Nanobody Recognition of a DUF5615 Domain-Containing Protein

The target is a DUF5615 domain-containing protein from Cyanophyceae, and the binder is a nanobody, a single antibody domain of 119 residues. The surface it covers is mixed: a short stretch of strand with nonpolar side chains, the loop that follows, and a helical face carrying both acidic and basic groups. Structures and outcomes here are all computed, so every verdict is a predicted ranking of interfaces and not a measured affinity.

Target sequence: MIRLYLDEDSQDRSLLRALRARNIDAIAVQEPQTEGLIDVEQLRLATKQRRVLYSHNIGDFYQLHTEFIASGEKHSRIALLAQNYSVGEQVRAILEFISNKTAEEMESQLEFLSKYLRS

Starting binder sequence: QVQLVESGGGLVQAGGTLKLSCAASGSTSSIVYMAWYRQAPGKQRELVASILDDGDADYADSVKGRFTISKDNAENTLYLRMNSLKPEDTAVYYCKAVSLIRGDLLIYWGQGTQVTVSS

Co-folded model of the target and the binder:
């Protein structure tokens, strides 16, 4: 099963609680800080932990993804969803993502989770 | 809970060498990531070097080939060996540690040690 790392700037206590209630393994920074973890630190840590990084910071993580690809550095995957979705919508998108992907598909992929949401 | 204390800073001439230490105490077995940052006057704090719990290290481009990060797990001490020092390396150097406890990432900072590189 896919395991998650929630980006410090994108984590929410209600989201974490909702995911964990459904037995989804997710980690996050306990208290967001002004000088906590920068994006490259988070991606490398998530990769070491064999976790998909979930973030609302689409532009920043897309750029970081392209830099990793150009340099040949691997990562465990990035899952992106724009800000302004409810906790319920985020959980639904994440559940659909997990049900459509396997742990074997962990190498250096970037996914937009909006494709799992129905209008 | 983790406490971090940096030492080894000081005044050194350009081209010189310093070795910084960061002693970690408390609940150190949960540390999964350590890093050195630096902050020059009037600038934002920047990542210098980082090390994962398996010894995998990474460096800022400005210090590659000159600085070496390492960790002594028996002493719970992070090191930064700085060779070929330049005036632009002048900064307060900070140690950071990240622990993972029951799904929460916890971030700790030291108080910093001053490095001054003169011409």
């Amino acid at each position: 099963m896919i395991r998650l790392y929630l980006d410090e700037d994108s984590q929410d206590r209600s989201l974490l609680r909702a995911l964990r209630a459904r037995n989804i393994d997710a980690i996050a920074v306990q208290e967001p800080q002004t000088e906590g973890l920068i994006d490259v630190e988070q991606l490398r840590l998530a990769t070491k932990q064999r976790r998909v990084l979930y973030s609302h910071n689409i532009g920043d993580f897309y750029q970081l993804h392209t830099e990793f690809i150009a340099s040949g550095e691997k990562h465990s995957r990035i899952a992106l969803l724009a800000q302004n979705y409810s906790v319920g919508e985020q959980v639904r998108a994440i559940l659909e993502f997990i049900s459509n992907k396997t742990a074997e598909e962990m190498e250096s992929q970037l996914e937009f989770l909006s494709k799992y949401l129905r209008s | 809970q983790v406490q971090l204390v940096e030492s080894g800073g000081g005044l050194v001439q350009a081209g010189g060498t310093l070795k910084l230490s960061c002693a970690a105490s408390g609940s150190t077995s949960s540390i999964v990531y350590m890093a050195w940052y630096r902050q020059a006057p009037g600038k934002q704090r920047e990542l210098v070097a980082s090390i994962l719990d398996d010894g995998d290290a990474d460096y800022a481009d400005s210090v590659k080939g000159r600085f070496t990060i390492s960790k002594d797990n028996a002493e719970n001490t992070l090191y930064l060996r700085m060779n070929s020092l330049k005036p632009e390396d002048t900064a307060v150097y900070y140690c950071k540690a990240v622990s993972l406890i029951r799904g929460d990432l916890l971030i700790y900072w030291g108080q910093g040690t001053q490095v001054t590189v003169s011409s």

Residues are numbered sequentially along each chain, not by an antibody scheme. On the target, Y5, I27, A28 and V29 form a largely nonpolar patch, with Q30, G36 and L37 in the loops nearby. The helical residues E41, R44, L45 and K48 offer charge around a leucine.

In the starting model, the binder's CDR3 covers the nonpolar patch. L105 packs against Y5, I27, A28, V29 and L45, and its backbone hydrogen-bonds with the backbones of A28 and Q30. CDR1 and CDR2 face the helix, where Y33 meets E41, D54 pairs with K48 and D58 pairs with R44. Each variant below is built on the reference, meaning the best design so far, and replaces it only if predicted to be better.

1. The first variant carries A35R in CDR1 and I107R in CDR3. If both go ahead, the reference is predicted to remain the better binder by a large margin, so it stays. In the reference, A35 only grazes target E41, while I107 packs on V29, G36 and L37. The model places neither arginine reliably. A plausible reason is that a charged side chain suits the nonpolar surroundings of I107 poorly, though the pair cannot be separated.

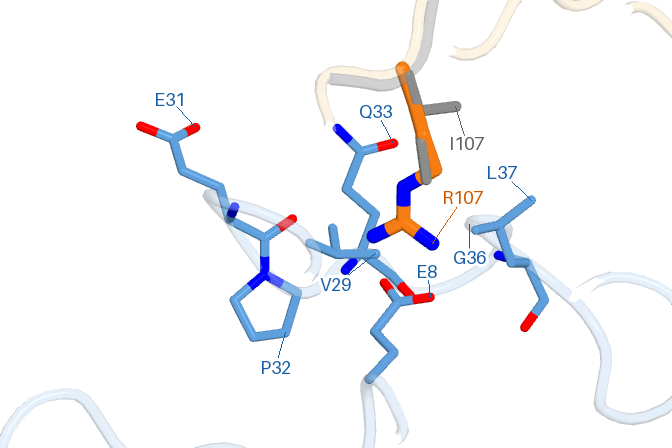
I107R laid onto the earlier design's pose, with the old side chain gray, the new one orange and target residues such as V29, G36 and L37 blue. Throughout, dashed lines are the polar contacts of just the one model drawn; only those that persist from model to model count as bonds in the text.

2. Next come G103N and L105Y, both in CDR3. Together they are predicted to compromise affinity for the target severely, and the reference is kept. G103 makes backbone hydrogen bonds to target R20 and A28, and L105 fills the nonpolar patch. Neither contact set is confidently recovered in the variant. Tyrosine is larger and more polar than leucine, which may not suit that patch, but N103 could equally be responsible.

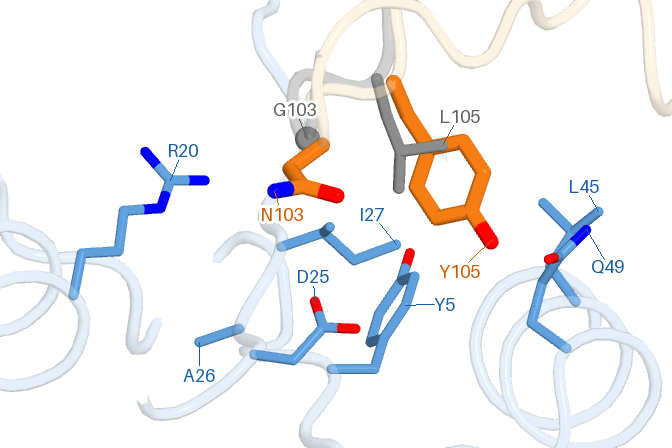
G103N and L105Y, shown with target residues including Y5, R20, I27 and L45.

3. This variant combines A35Y in CDR1 with L52K in CDR2. Its interface with the target is likely worse than the reference's, a plain loss rather than a drastic one, and the reference is unchanged. L52 packs on target K48, and A35 has only slight contact with E41. Neither new side chain has a dependable position. K52 would bring a positive charge towards the positive K48, a likely source of strain, although A35Y may also contribute.

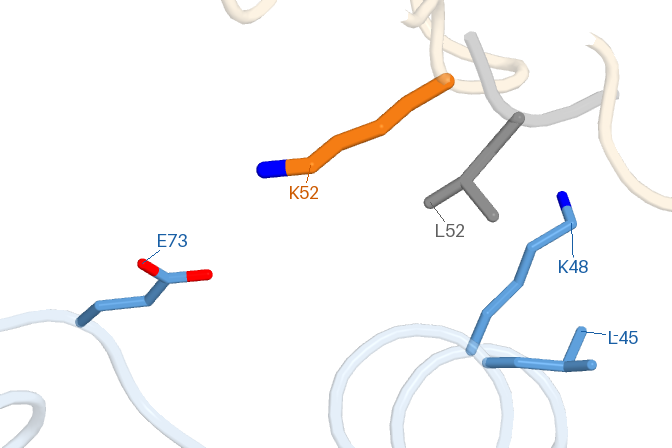
L52K, shown with target residues L45, K48 and E73.

4. L106S and I107G trim two neighboring CDR3 side chains. The modeled complex suggests that the pair loosens binding greatly compared with the reference, which stays in place. L106 packs on target Q30, and I107 on V29, G36 and L37; the variant gives no reliable view of either position. Both mutations remove nonpolar surface, which probably weakens packing here, but the share owed to each is unknown.

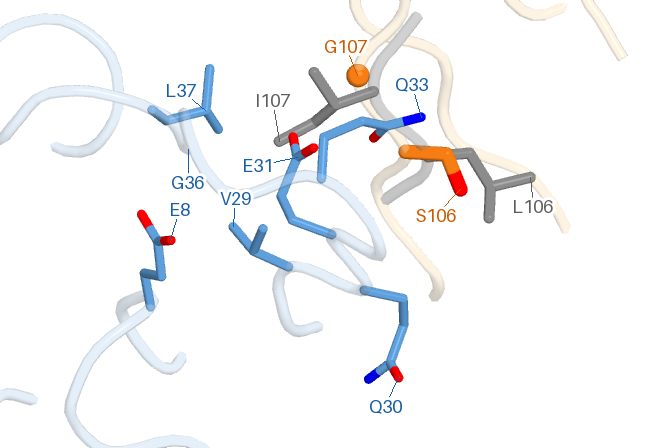
L106S and I107G, shown with target residues including V29, Q30, G36 and L37.

5. L105P is tested alone. Carrying it, the binder is probably a far weaker one than the reference, which is retained. L105 supplies both broad nonpolar packing and backbone hydrogen bonds with A28 and Q30 of the target, and the model does not settle on a position for P105. Proline is smaller and cannot make every backbone hydrogen bond open to leucine, so both kinds of contact may suffer. Here the loss belongs to a single mutation.

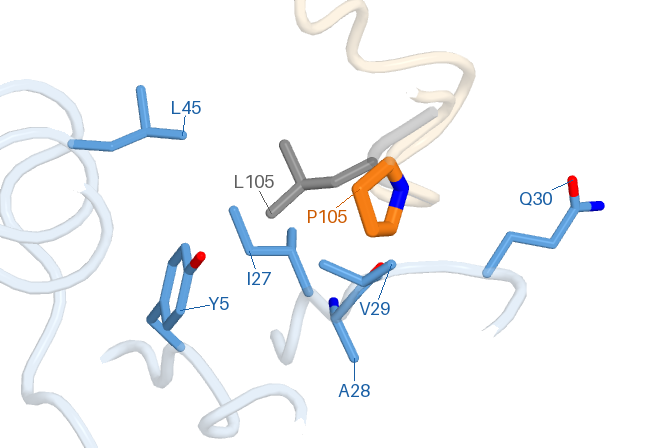
L105P laid onto the earlier design's pose, with target residues including Y5, I27, A28 and Q30.

6. D53Q in CDR2 is paired with D104I in CDR3. If the two go ahead, the reference is predicted to be matched, not surpassed, so it remains. D53 has only marginal contact with target K48, and Q53 finds no lasting partner. I104 still packs on Q30, as D104 does. Elsewhere, binder D56 gains a salt bridge with K48 while L47 loses its packing on E41. These small changes plausibly offset one another.

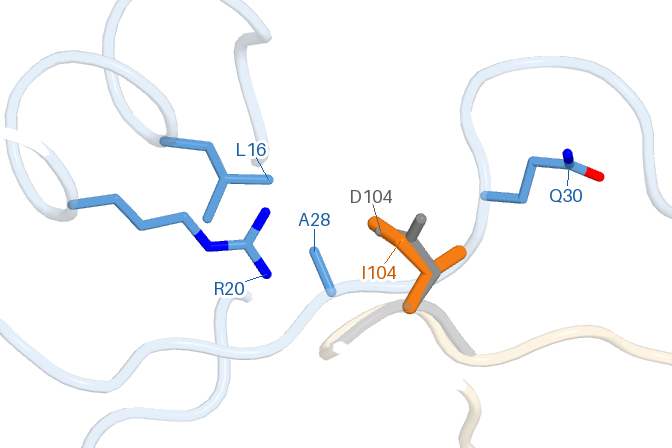
D104I, shown with target residues L16, R20, A28 and Q30.

7. D54K reverses a charge in CDR2. This mutation is predicted to boost affinity for the target, a plain gain, and the variant becomes the new reference. The result is surprising on contacts alone: D54 packs on and forms a salt bridge with target K48, whereas K54 has no steady contact. Binder L52, however, now also packs on L45. That added nonpolar contact may help, but it does not fully explain the gain.

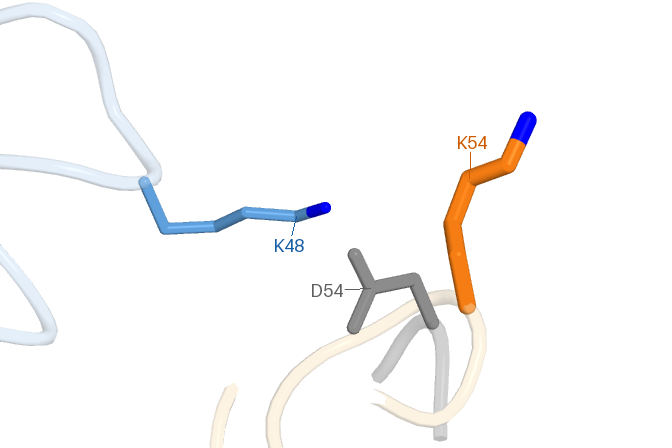
D54K, shown with target residue K48.

8. On the K54 reference, D58T in CDR2 joins L105F in CDR3. The variant's interface is likely much worse than the reference's, and the reference holds. D58 forms a salt bridge with target R44 but also lies near the like-charged E73; L105 fills the nonpolar patch. Neither replacement is placed with confidence. Phenylalanine is nonpolar but bulkier than leucine, so size may matter at 105, while the effect of T58 stays hidden.

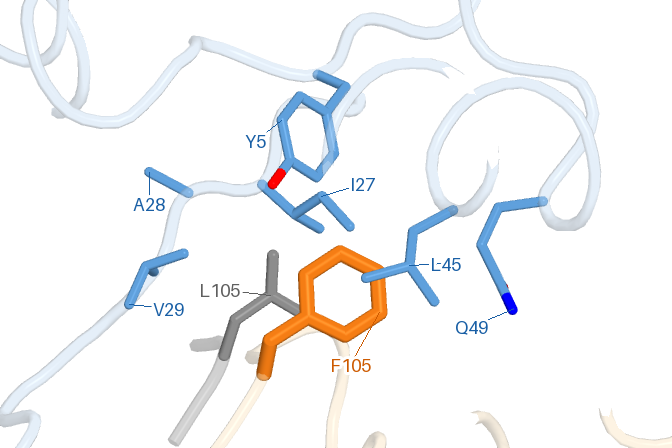
L105F, shown with target residues including Y5, I27, V29 and L45.

9. D58E keeps the acid and lengthens the side chain. The modeled complex suggests that it leaves binding to the target essentially unchanged from the reference, which is not replaced. E58 still packs on and forms a salt bridge with target R44, and it still sits near the like charge of E73. With both the attraction and the likely repulsion preserved, an even result is reasonable.

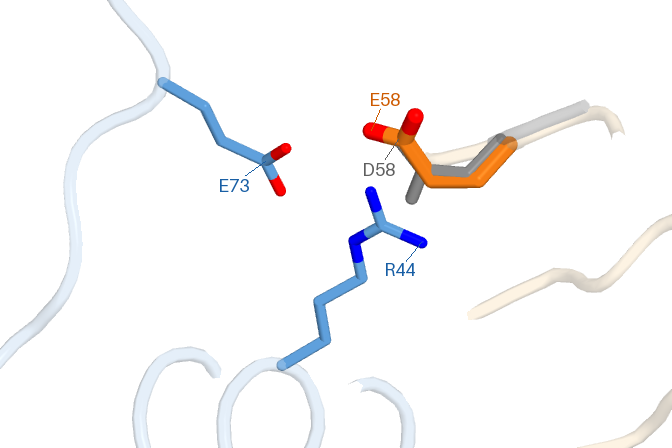
D58E, shown with target residues R44 and E73.

10. D104L and L106P alter two CDR3 positions. Carrying them, the binder is probably weaker than the reference, by a plain margin, and the reference stands. D104 packs on target Q30, whereas L104 makes only fleeting contact with L16, R20 and A28. P106 retains the packing on Q30 that L106 provides. The thinner contact at 104 may contribute, but a cost from the proline cannot be excluded.

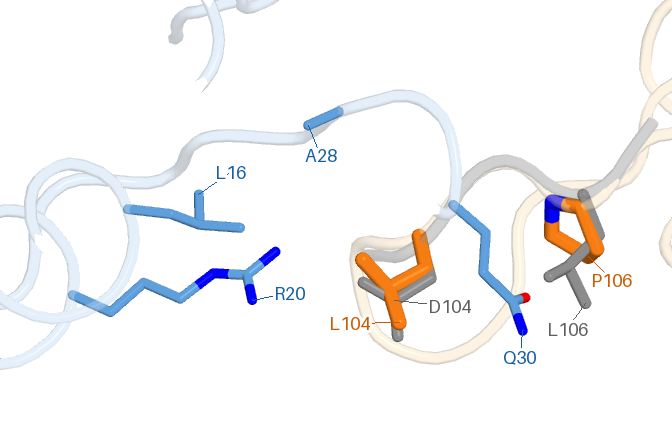
D104L and L106P, shown with target residues L16, R20, A28 and Q30.

11. K96R and L105F are introduced together in CDR3. If they go ahead, the reference is predicted to remain much the better binder, and it is kept. K96 hydrogen-bonds through its side chain to the backbone of target G36 and forms a salt bridge with E41. R96 preserves the positive charge, yet neither new residue is positioned dependably. The larger ring at 105 may again fit poorly, but the model does not isolate it from K96R.

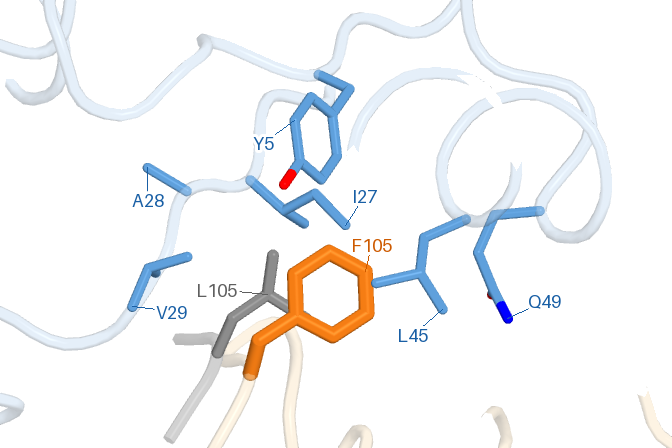
L105F, shown with target residues including Y5, I27, A28 and L45.

12. Y33R is a single mutation in CDR1. It is predicted to compromise affinity for the target heavily, leaving the reference as it was. Y33 packs on and hydrogen-bonds with target E41. An arginine might be expected to pair with that acid, but no trustworthy contact emerges. One possible reason is that arginine's charge makes it a poorer packing residue here, so opposite charge alone is not enough.

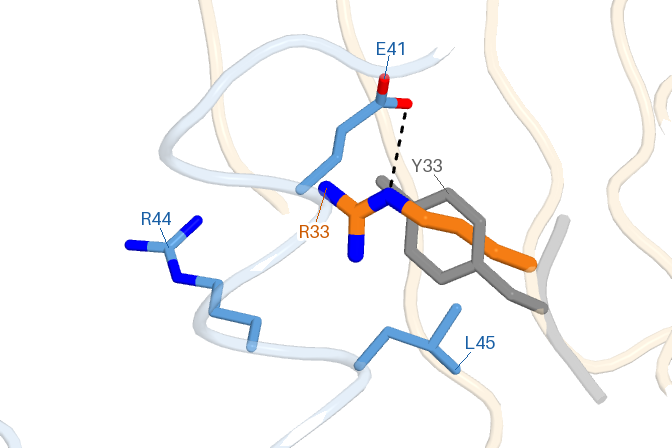
Y33R, shown with target residues E41, R44 and L45.

13. L100I and D104H both fall in CDR3. The interface they form with the target is likely much worse than the reference's, so nothing is carried forward. L100 packs on target I27, and D104 on Q30; the replacements have no well-defined contacts. L100I is a mild change of shape, while D104H removes a negative charge near the positive R20. Either could matter, and the contacts do not say which.

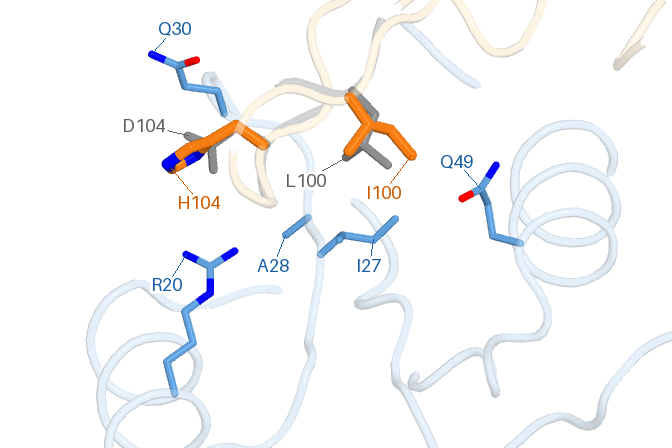
L100I and D104H, shown with target residues including R20, I27 and Q30.

14. G103P is combined with L105R. The modeled complex suggests much looser binding to the target than the reference achieves, and the reference persists. The affected contacts are the backbone hydrogen bonds of G103 to target R20 and A28, and the wide nonpolar footprint of L105. Both become uncertain. A charged arginine is a poor chemical match for the nonpolar patch, and proline limits backbone bonding, so either mutation may contribute.

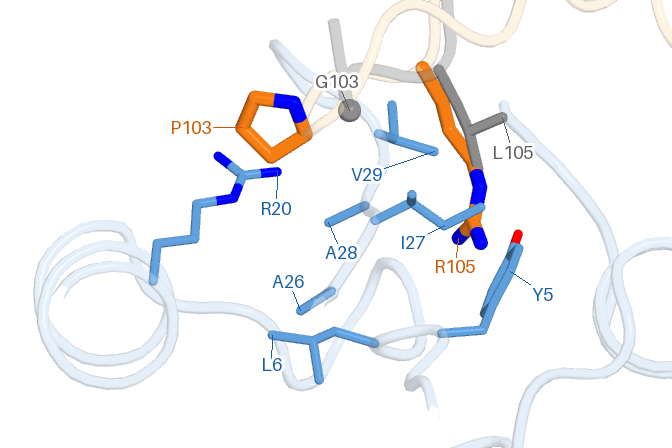
G103P and L105R laid onto the earlier design's pose, with target residues including Y5, R20, I27 and A28.

15. L105H and L106H place two histidines side by side. Carrying them, the binder is probably far weaker than the reference, which is again retained. L105 packs across Y5, I27, A28, V29 and L45 of the target, and L106 packs on Q30. Neither histidine has a dependable pose. Histidine is more polar than leucine, a likely disadvantage in a nonpolar contact, although the two substitutions are not tested apart.

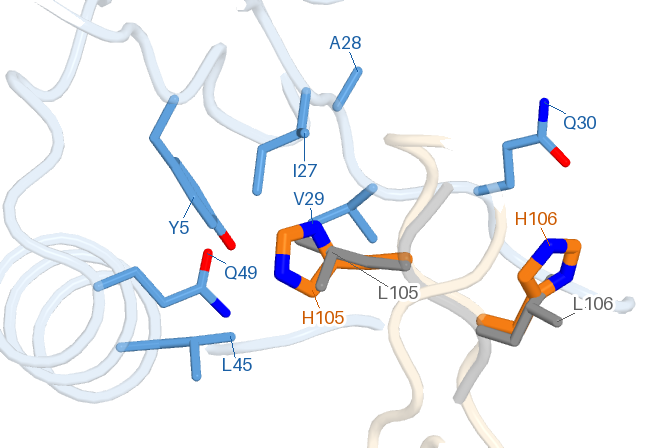
L105H and L106H, shown with target residues including Y5, I27, Q30 and L45.

16. V32S in CDR1 accompanies L100Y in CDR3. If both go ahead, the reference is predicted to stay well ahead as a binder of the target, and it does not change. V32 packs on target L45, and L100 on I27. The variant shows no secure replacement for either contact. Serine offers less nonpolar surface and tyrosine brings more bulk and polarity, so both are plausible contributors.

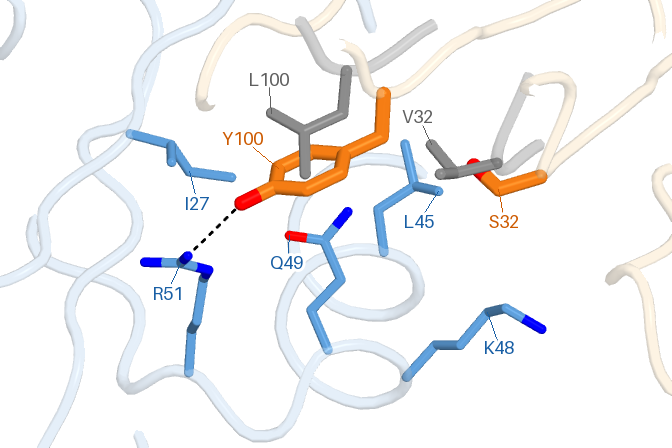
V32S and L100Y, shown with target residues including I27, L45 and K48.

17. D58F in CDR2 comes with R102G in CDR3. The pair is predicted to boost affinity for the target, a plain gain, and the variant becomes the new reference. D58 has a salt bridge with target R44 but lies close to the like-charged E73. F58 gives up the salt bridge, packs on both residues and removes that likely repulsion. Residue 102 has no steady target contact before or after, so any contribution from R102G is unresolved.

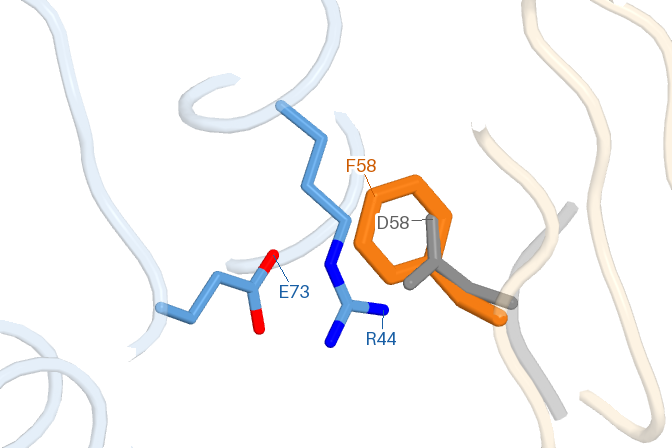
D58F, shown with target residues R44 and E73.

18. Y33L in CDR1 is paired with D104E in CDR3. The variant's interface with the target is likely better than the reference's, again by a plain margin, and both mutations are carried forward. L33 keeps the packing on target E41 but loses tyrosine's hydrogen bond. E104 keeps the packing on Q30 and adds a salt bridge with R20, a plausible source of the gain. Elsewhere, binder F58 now packs on V40 instead of E73, V98 reaches L37, D56 gains a backbone hydrogen bond to R44, and W109 loses its packing on E35. The two mutations' shares remain unknown.

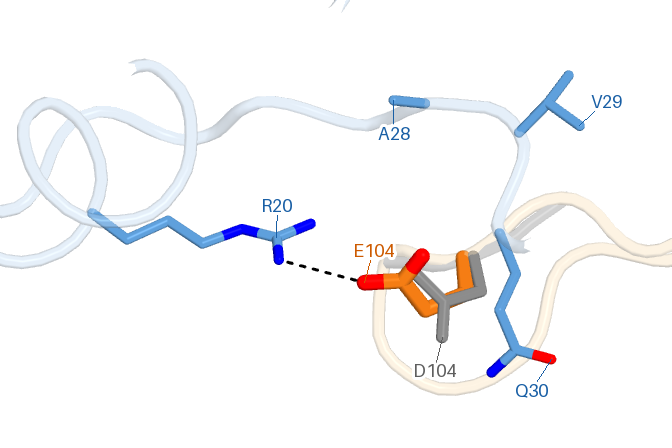
D104E, shown with target residues R20, A28, V29 and Q30.

19. S50K in CDR2 and L100D in CDR3 are added to this reference. The modeled complex suggests that they loosen binding to the target greatly, so the reference is left intact. S50 has only slight contact with target E41, while L100 packs on I27. Neither new residue is placed convincingly. A charged aspartate is a likely mismatch for nonpolar I27, though S50K may also play a part.

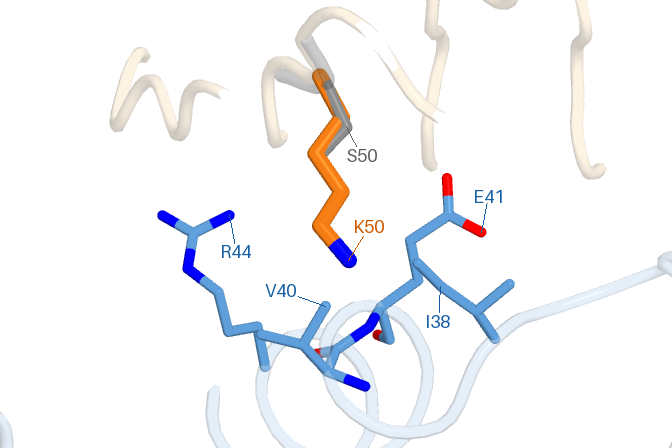
S50K laid onto the earlier design's pose, with target residues I38, V40, E41 and R44.

The best design overall is the variant from paragraph 18, carrying Y33L, D54K, D58F, R102G and D104E. It is predicted to be far better than the starting binder, with a confidently modeled interface.

Final binder sequence: QVQLVESGGGLVQAGGTLKLSCAASGSTSSIVLMAWYRQAPGKQRELVASILDKGDAFYADSVKGRFTISKDNAENTLYLRMNSLKPEDTAVYYCKAVSLIGGELLIYWGQGTQVTVSS

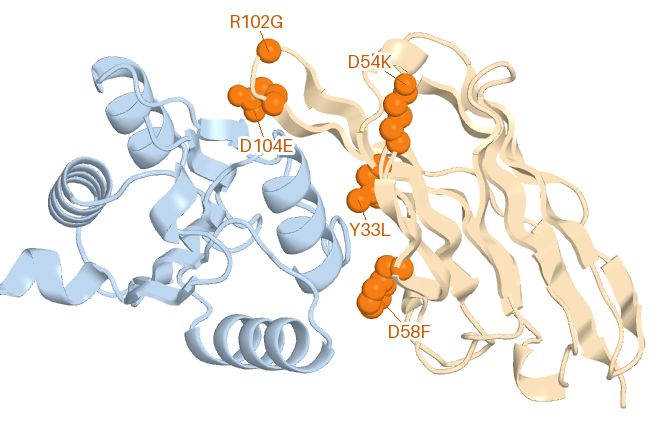
The whole final complex, with the target pale blue, the binder pale orange and the side chains that differ from the start shown as orange spheres.

What does this target want from a binder? Above all, the predictions favor leucine at 105, set against Y5, I27, A28, V29 and L45. Proline alone is strongly unfavorable there, and variants with tyrosine, phenylalanine, arginine or histidine also fall far behind, though always with a second mutation. Around it, the safest course is to keep G103 for its backbone bonds, L100 against I27, L106 against Q30 and I107 against V29, G36 and L37. Every tested change at these four positions accompanies a loss, but always in a pair, so their separate importance is less certain.

Facing the helix, the predictions favor packing as well as charge. Position 33 accepts leucine in a successful pair, while arginine alone does badly despite facing E41. Position 58 tolerates either acid, and phenylalanine appears in a better variant; its packing on R44 and V40 in the final model makes a nonpolar side chain reasonable there. Lysine at 54 is favored on its own, even though the lost salt bridge with K48 would suggest otherwise. Keeping L52 nonpolar is prudent, since it packs on R44, L45 and K48 in the final model.

For charge, glutamate at 104 is attractive because it can reach R20 while still packing on Q30, although its benefit is not isolated from Y33L. K96 is worth keeping for its links to E41 and G36, but its one replacement is tested only alongside L105F. The main things to avoid are polar, charged or oversized replacements in the nonpolar CDR3 contacts, and the assumption that an opposite charge will always improve a contact.